Student: The target is a response regulator from Chloroflexota, possibly a single domain of it: MTRVLYIEDDFNNRVLVKRVLMAEGFEVEEADNAIDGIEMAKSNPPDIILMDISMPEMDGVTATQQIRSLPGIADLPIVAVTANAMQGDKEAFLGAGCDGYISKPIDIDTFVDQVRQFLK

The starting binder is a nanobody of 122 residues: QVQLQESGGGLVQPGGSLRLSCAASGFTSDLYVMSWVRQAPGEGREWVSYIIWIDGDKYYARSVKGRFTIARDNVKNTLYLLMDSLKSDDTAVYYCARTDLNEDTGRSKIHWGQGTQVTVSS

Structure prediction before any mutation:
């Protein structure tokens, strides 16, 4: 059973993503901030992290860099989830060590397939 | 095949300077990011700097900002990292990395060099 950690500060986005993934047989854990999300990844490493980039306090780029610095989980798949699909934002994700990105708004018809592509 | 070869590492005293080089070959893509990534023994990986190849926009980790400078030479296809004011905390293997993005799938692919050791010790 594939475990997903979704780090996202917006309640509505967390509810949507959790429901879509659970309907397809994923186990989903949520964090509403990067600090808690990093601790959850350390304590119980998921199979994949979905990381919202535009979080207050600590953004997802910084959070990705911190996860990559931790020796036990440095290689976990981390996929950016972002509303900012402009060119500079994509390169920031790549420079932080993300394995790719998924654009907001979430397309419920394709989202699960997008997530599965990062698990191969 | 993408090939990346780092050089320029070595032993240096605190406060010293080094210049790392990364010779790149086998590239045919225009859309990519080049990075310097370091890893100390028993630690994870730290992305210390990157440059967006097409426009030259640069990023530095807070731990190295003001001390390190990333640069490129498009003619020689070479990436550089100028390291000044080195500290013992900078001791690590430094890797050159190229990250390509497949915009159709959103997937990235990272090509790694072999790494070059930097040791800052009195």
């Amino acid at each position: 059973m594939t475990r997903v950690l979704y780090i996202e500060d917006d309640f509505n986005n967390r509810v949507l993503v959790k429901r879509v993934l659970m309907a397809e047989g994923f186990e989903v854990e949520e964090a509403d901030n990067a600090i808690d999300g990093i601790e959850m990844a350390k304590s119980n490493p998921p199979d994949i992290i979905l990381m919202d980039i535009s979080m207050p306090e600590m953004d997802g780029v910084t959070a990705t860099q911190q996860i990559r610095s931790l020796p036990g989980i440095a290689d976990l798949p981390i996929v950016a989830v972002t509303a900012n699909a402009m060119q500079g934002d994509k390169e920031a994700f790549l420079g932080a060590g993300c394995d790719g990105y998924i654009s907001k708004p979430i397309d419920i018809d394709t989202f699960v397939d997008q997530v599965r592509q990062f698990l191969k | 095949q993408v090939q990346l070869q780092e050089s320029g590492g070595g032993l240096v005293q605190p406060g010293g300077s080094l210049r790392l080089s990364c010779a790149a070959s086998g590239f045919t893509s225009d859309l990519y990011v080049m990075s310097w990534v370091r890893q100390a023994p028993g630690e994870g990986r730290e992305w210390v700097s990157y440059i967006i190849w097409i426009d030259g926009d640069k990023y530095y980790a807070r731990s190295v900002k003001g001390r390190f400078t990333i640069a490129r030479d498009n003619v020689k296809n070479t990436l550089y990292l100028l390291m000044d004011s080195l500290k013992s905390d900078d001791t690590a293997v430094y890797y050159c990395a190229r990250t390509d993005l497949n915009e159709d799938t959103g997937r990235s692919k990272i090509h790694w060099g072999q790494g070059t050791q930097v040791t800052v010790s009195s």

Which part of the target are we looking at?

Tutor: The site includes helical residues such as Gln65, Arg68, most of Gln87 to Ala96, Gln117 and Phe118, along with the loop from Gly97 to Gly100 and the strand residue Tyr101. Numbering is sequential along each chain, with no antibody scheme. Every structure and change in binding here is computed, not measured. The starting nanobody has no reliable pose on the target, and each trial is compared with the best so far, the working design.

Student: What does T99L do in the binder's CDR3 loop?

Tutor: It is inferior by the score. The swap replaces a small, hydroxyl-bearing side chain with a larger hydrophobic one. Neither version has a dependable pose, so contacts cannot explain the result.

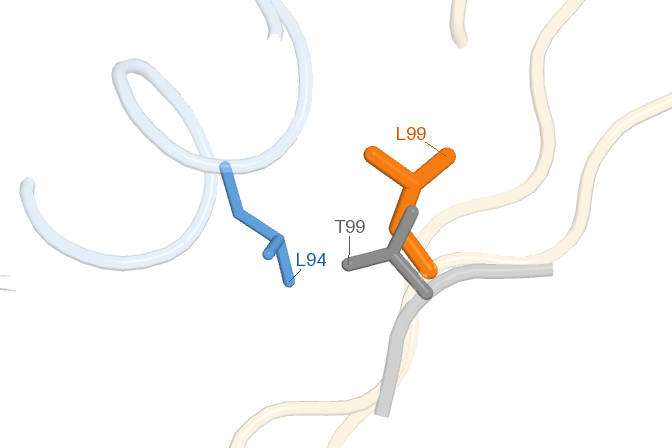
Binder swap T99L with target Leu94, showing the old side chain in gray, the new one in orange and the target residue in blue. In every panel, a dashed line is a polar contact in that particular model; the discussion ignores those that don't recur across predictions.

Student: And R107I, in the same loop?

Tutor: That is computed to be unfavorable. A long, positive side chain gives way to a branched hydrocarbon, but the binder's placement is uncertain before and after, so I cannot name a partner for either.

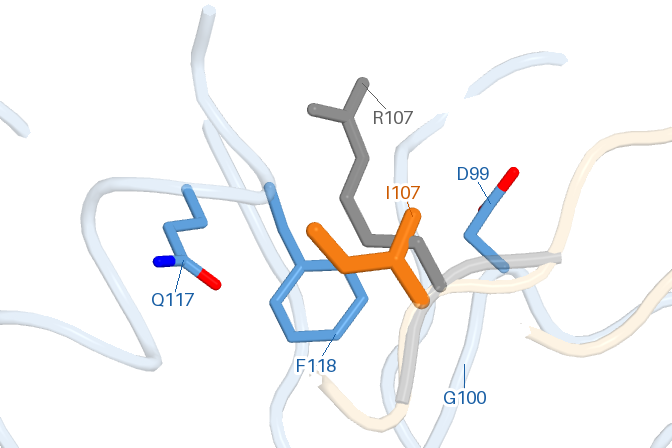
Binder swap R107I with target Asp99, Gly100, Gln117 and Phe118.

Student: How about Y50M in CDR2?

Tutor: By the score, it is inferior. Methionine is flexible and lacks tyrosine's ring and hydroxyl. Without a trustworthy pose, it is unclear which difference matters.

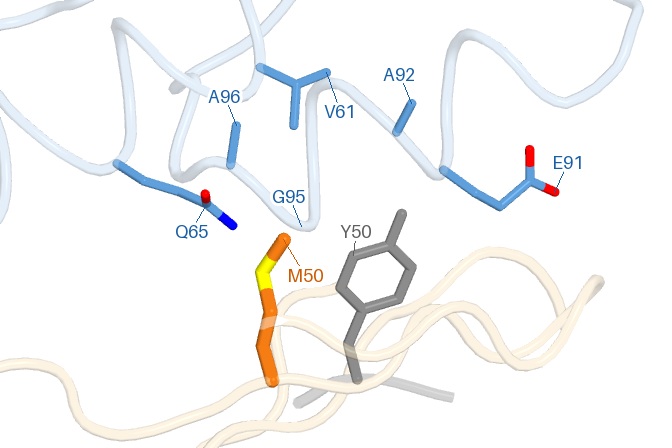
Binder swap Y50M with target Val61, Gln65, Glu91, Ala92, Gly95 and Ala96.

Student: What happens with Y59S/T105Y?

Tutor: The pair is computed to be unfavorable. It removes an aromatic ring from CDR2 and adds one to CDR3. The binder still has no settled position, and the two effects cannot be separated.

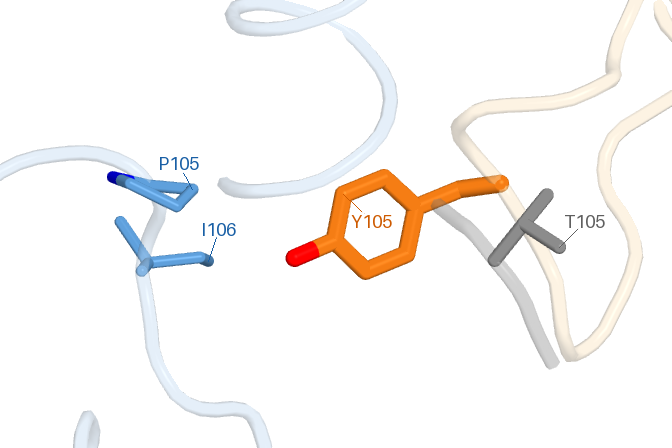
Binder swap T105Y with target Pro105 and Ile106, the old binder laid onto the new pose.

Student: What about L101N in CDR3?

Tutor: It is inferior to the working design by the score. Asparagine is close to leucine in size but polar. Losing hydrophobic surface might matter, though this trial offers no reliable contacts to support that.

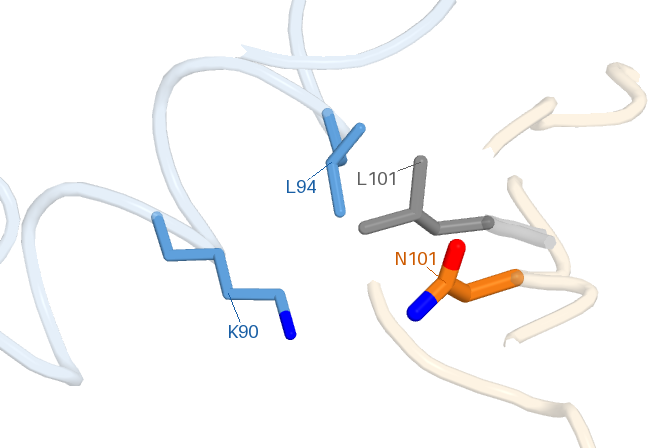
Binder swap L101N with target Lys90 and Leu94, the old binder laid onto the new pose.

Student: And T99S/E103V?

Tutor: Together they are computed to be unfavorable. CDR3 loses a methyl group at 99 and trades a negative charge for a hydrophobic branch at 103. The pose stays unresolved, and neither swap can be blamed alone.

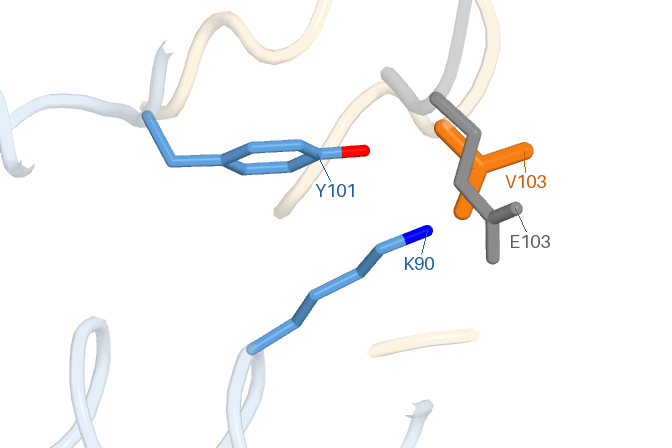
Binder swap E103V with target Lys90 and Tyr101.

Student: How does S35N/S108G fare?

Tutor: This design is inferior by the score. One serine becomes a larger amide in CDR1, while the other loses its side chain in CDR3, freeing the backbone. No credible pose shows what either change does.

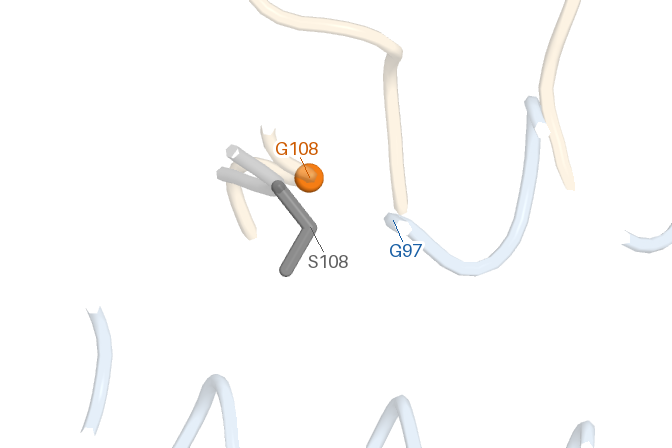
Binder swap S108G with target Gly97, the old binder laid onto the new pose.

Student: What of V33T/E103D?

Tutor: It is computed to be unfavorable. Threonine keeps valine's shape in CDR1 while adding a hydroxyl, and aspartate keeps the CDR3 charge on a shorter arm. There are no dependable contacts to interpret.

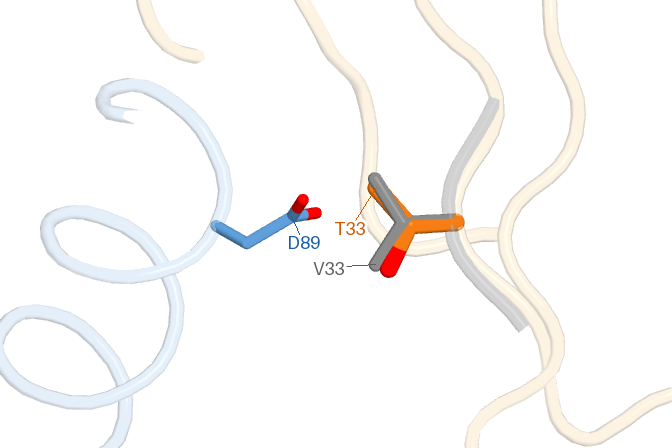
Binder swap V33T with target Asp89, the old binder laid onto the new pose.

Student: And Y50M/Y59T, both in CDR2?

Tutor: That is inferior by the score, with the placement still uncertain. Every design lacking either tyrosine has lost ground, which suggests the rings are useful, although only Tyr50 has been replaced on its own.

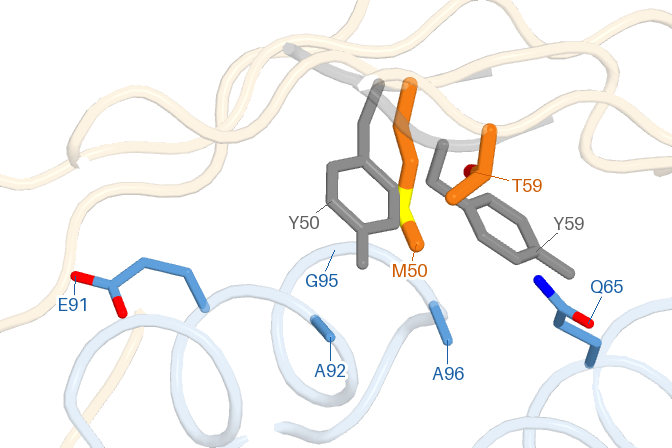
Binder swaps Y50M/Y59T with target Gln65, Glu91, Ala92, Gly95 and Ala96.

Student: What does L101D/G106E do?

Tutor: The combination is computed to be unfavorable. It adds two negative charges to CDR3 at the expense of a hydrophobic side chain and a flexible glycine. No firm pose explains the loss, and the starting sequence remains the working design.

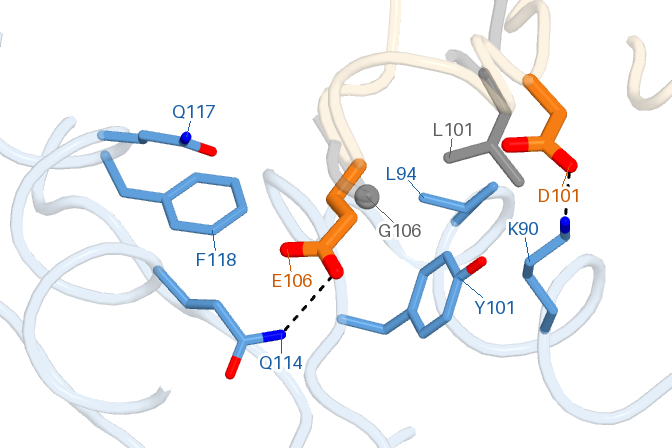
Binder swaps L101D/G106E with target Lys90, Leu94, Tyr101, Gln114, Gln117 and Phe118.

Student: How about S108A in CDR3?

Tutor: The modelled interface improves, and this becomes the working design. With that hydroxyl gone, the binder takes a well-defined pose. Its Ala108 rests against target Asp99, and their backbones share a hydrogen bond. Serine has the same backbone groups, so my inference is that its hydroxyl suits this close approach poorly or favors another loop shape.

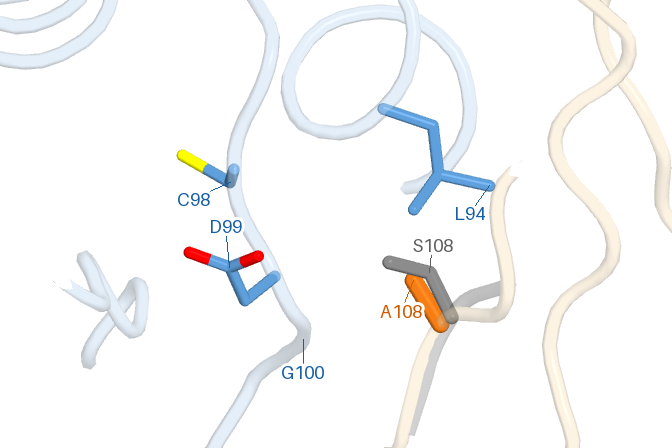
Binder swap S108A with target Leu94, Cys98, Asp99 and Gly100.

Student: What happens with V33H in CDR1?

Tutor: The modelled interface deteriorates sharply. Binder Val33 sits against target Glu91 and Leu94, whereas with histidine the binder no longer has a reliable pose. A larger, polar ring probably cannot fit where a compact hydrophobic side chain meets the helix. The working design keeps valine.

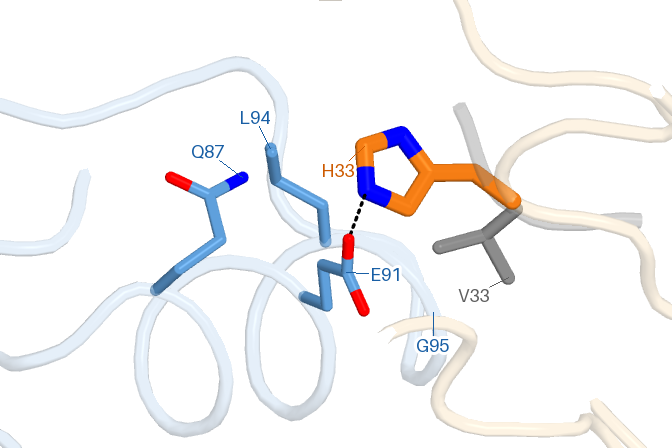
Binder swap V33H with target Gln87, Glu91, Leu94 and Gly95.

Student: And R107I/I110R, both in CDR3?

Tutor: The pair is superior by the score and is carried forward. Binder Arg107 hydrogen-bonds to the backbone of target Gln117 and leans on Phe118. Ile107 gives up that bond and lies against both residues. Binder Ile110 has no consistent contact, but Arg110 forms a salt bridge with target Asp99 and a hydrogen bond to the backbone of Cys98. There are possible costs: Arg110 is near the target's positive Arg68, and binder Val33 loses touch with target Leu94.

Student: How does that square with R107I alone?

Tutor: That swap is unfavorable in the starting sequence, which lacks both Ala108 and Arg110. The new salt bridge is a plausible source of the gain, but no trial isolates I110R, and isoleucine may behave differently once the loop has a defined place. The credit belongs to the pair.

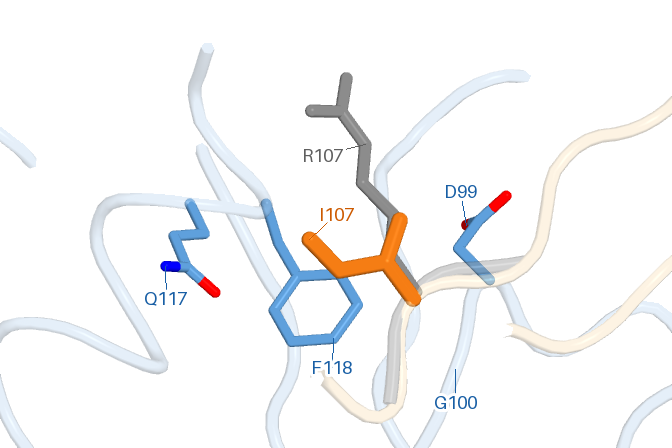
Binder swap R107I with target Asp99, Gly100, Gln117 and Phe118.

Student: What about L31H/D57S?

Tutor: It is computed to be favorable, so both swaps join the working design. In CDR1, Leu31 lies against target Glu91, while His31 only grazes it. In CDR2, neither Asp57 nor Ser57 keeps a contact with the target. The contacts therefore do not explain the gain. Removing a negative charge might help near a site with several acidic residues, but that is conjecture, and neither swap is tested alone.

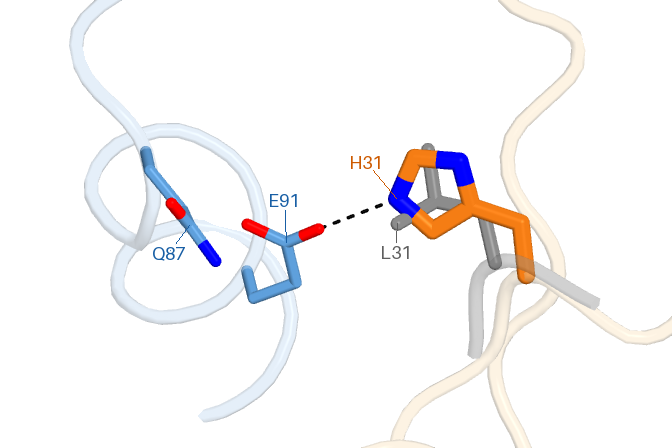
Binder swap L31H with target Gln87 and Glu91.

Student: How does A108G fare in CDR3?

Tutor: The modelled interface improves, and glycine is kept. Binder Gly108 loses alanine's packing against target Asp99 but retains the backbone hydrogen bond. Elsewhere, binder Val33 regains target Leu94 and also meets Gly95, while binder Ser35 gains a hydrogen bond to the backbone of Gly95. Glycine's small size or flexibility may let the nanobody settle more closely against the helix.

Student: Yet S35N/S108G also puts glycine there.

Tutor: It does so in the starting background, while replacing the very serine that now bonds to the target. Either difference could account for that result. A residue that loses as part of a pair can still be useful in another setting.

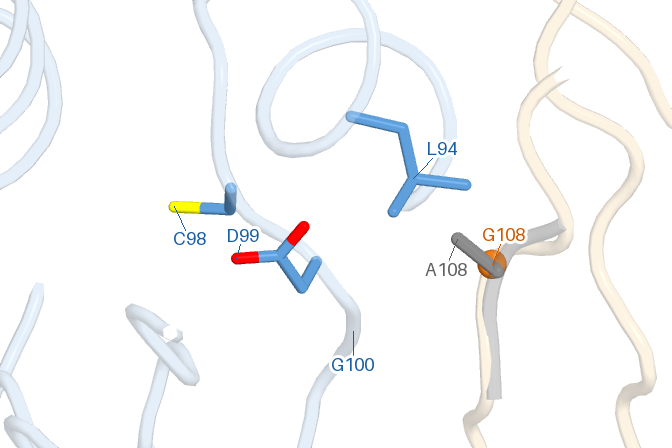
Binder swap A108G with target Leu94, Cys98, Asp99 and Gly100.

Student: Which design is best overall?

Tutor: The one carrying L31H/D57S/R107I/S108G/I110R relative to the start. It is far superior by the score, and its interface is predicted with confidence. Its sequence is: QVQLQESGGGLVQPGGSLRLSCAASGFTSDHYVMSWVRQAPGEGREWVSYIIWIDGSKYYARSVKGRFTIARDNVKNTLYLLMDSLKSDDTAVYYCARTDLNEDTGIGKRHWGQGTQVTVSS

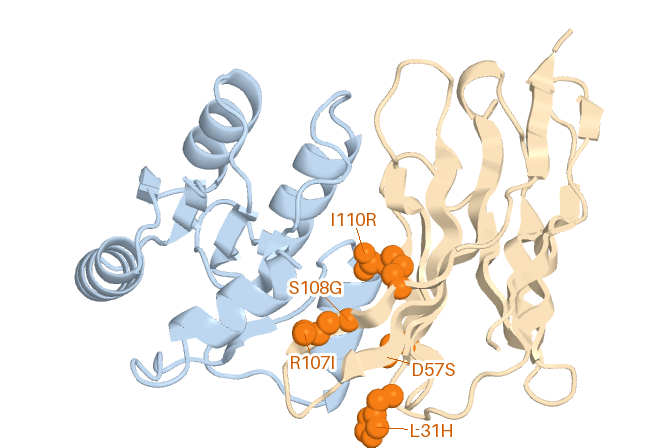
The whole final complex, with the target in pale blue, the binder in pale orange and the side chains that differ from the start as orange spheres.

Student: So what does this target want from a binder?

Tutor: The predictions favor a CDR3 that pairs with the target's backbone, through binder Gly106 to target Tyr101 and binder Gly108 to target Asp99. Position 108 does best with little or no side chain. Nearby, they favor the combination of a hydrophobic Ile107 against target Gln117 and Phe118 with a positive Arg110, which reaches target Asp99 and the backbones of Leu94 and Cys98.

They also favor hydrophobic and aromatic cover for the helix around target Leu94 and Gly95. The binder supplies a compact Val33, along with Trp47, Tyr50, Ile52, Thr99 and Leu101, while its small, polar Ser35 bonds to the helix backbone. Binder Tyr59 hydrogen-bonds to target Gln65. In the framework, Gly44 and Arg45 bond to the backbone of target Ser69, and Arg45 forms a salt bridge with target Asp75, though no trial tests those positions.

The predictions argue most strongly against a bulky, polar residue like histidine at binder position 33. More tentatively, since those comparisons lack reliable poses, they disfavor leucine at 99, a polar replacement for Leu101, and the loss of the CDR2 tyrosines.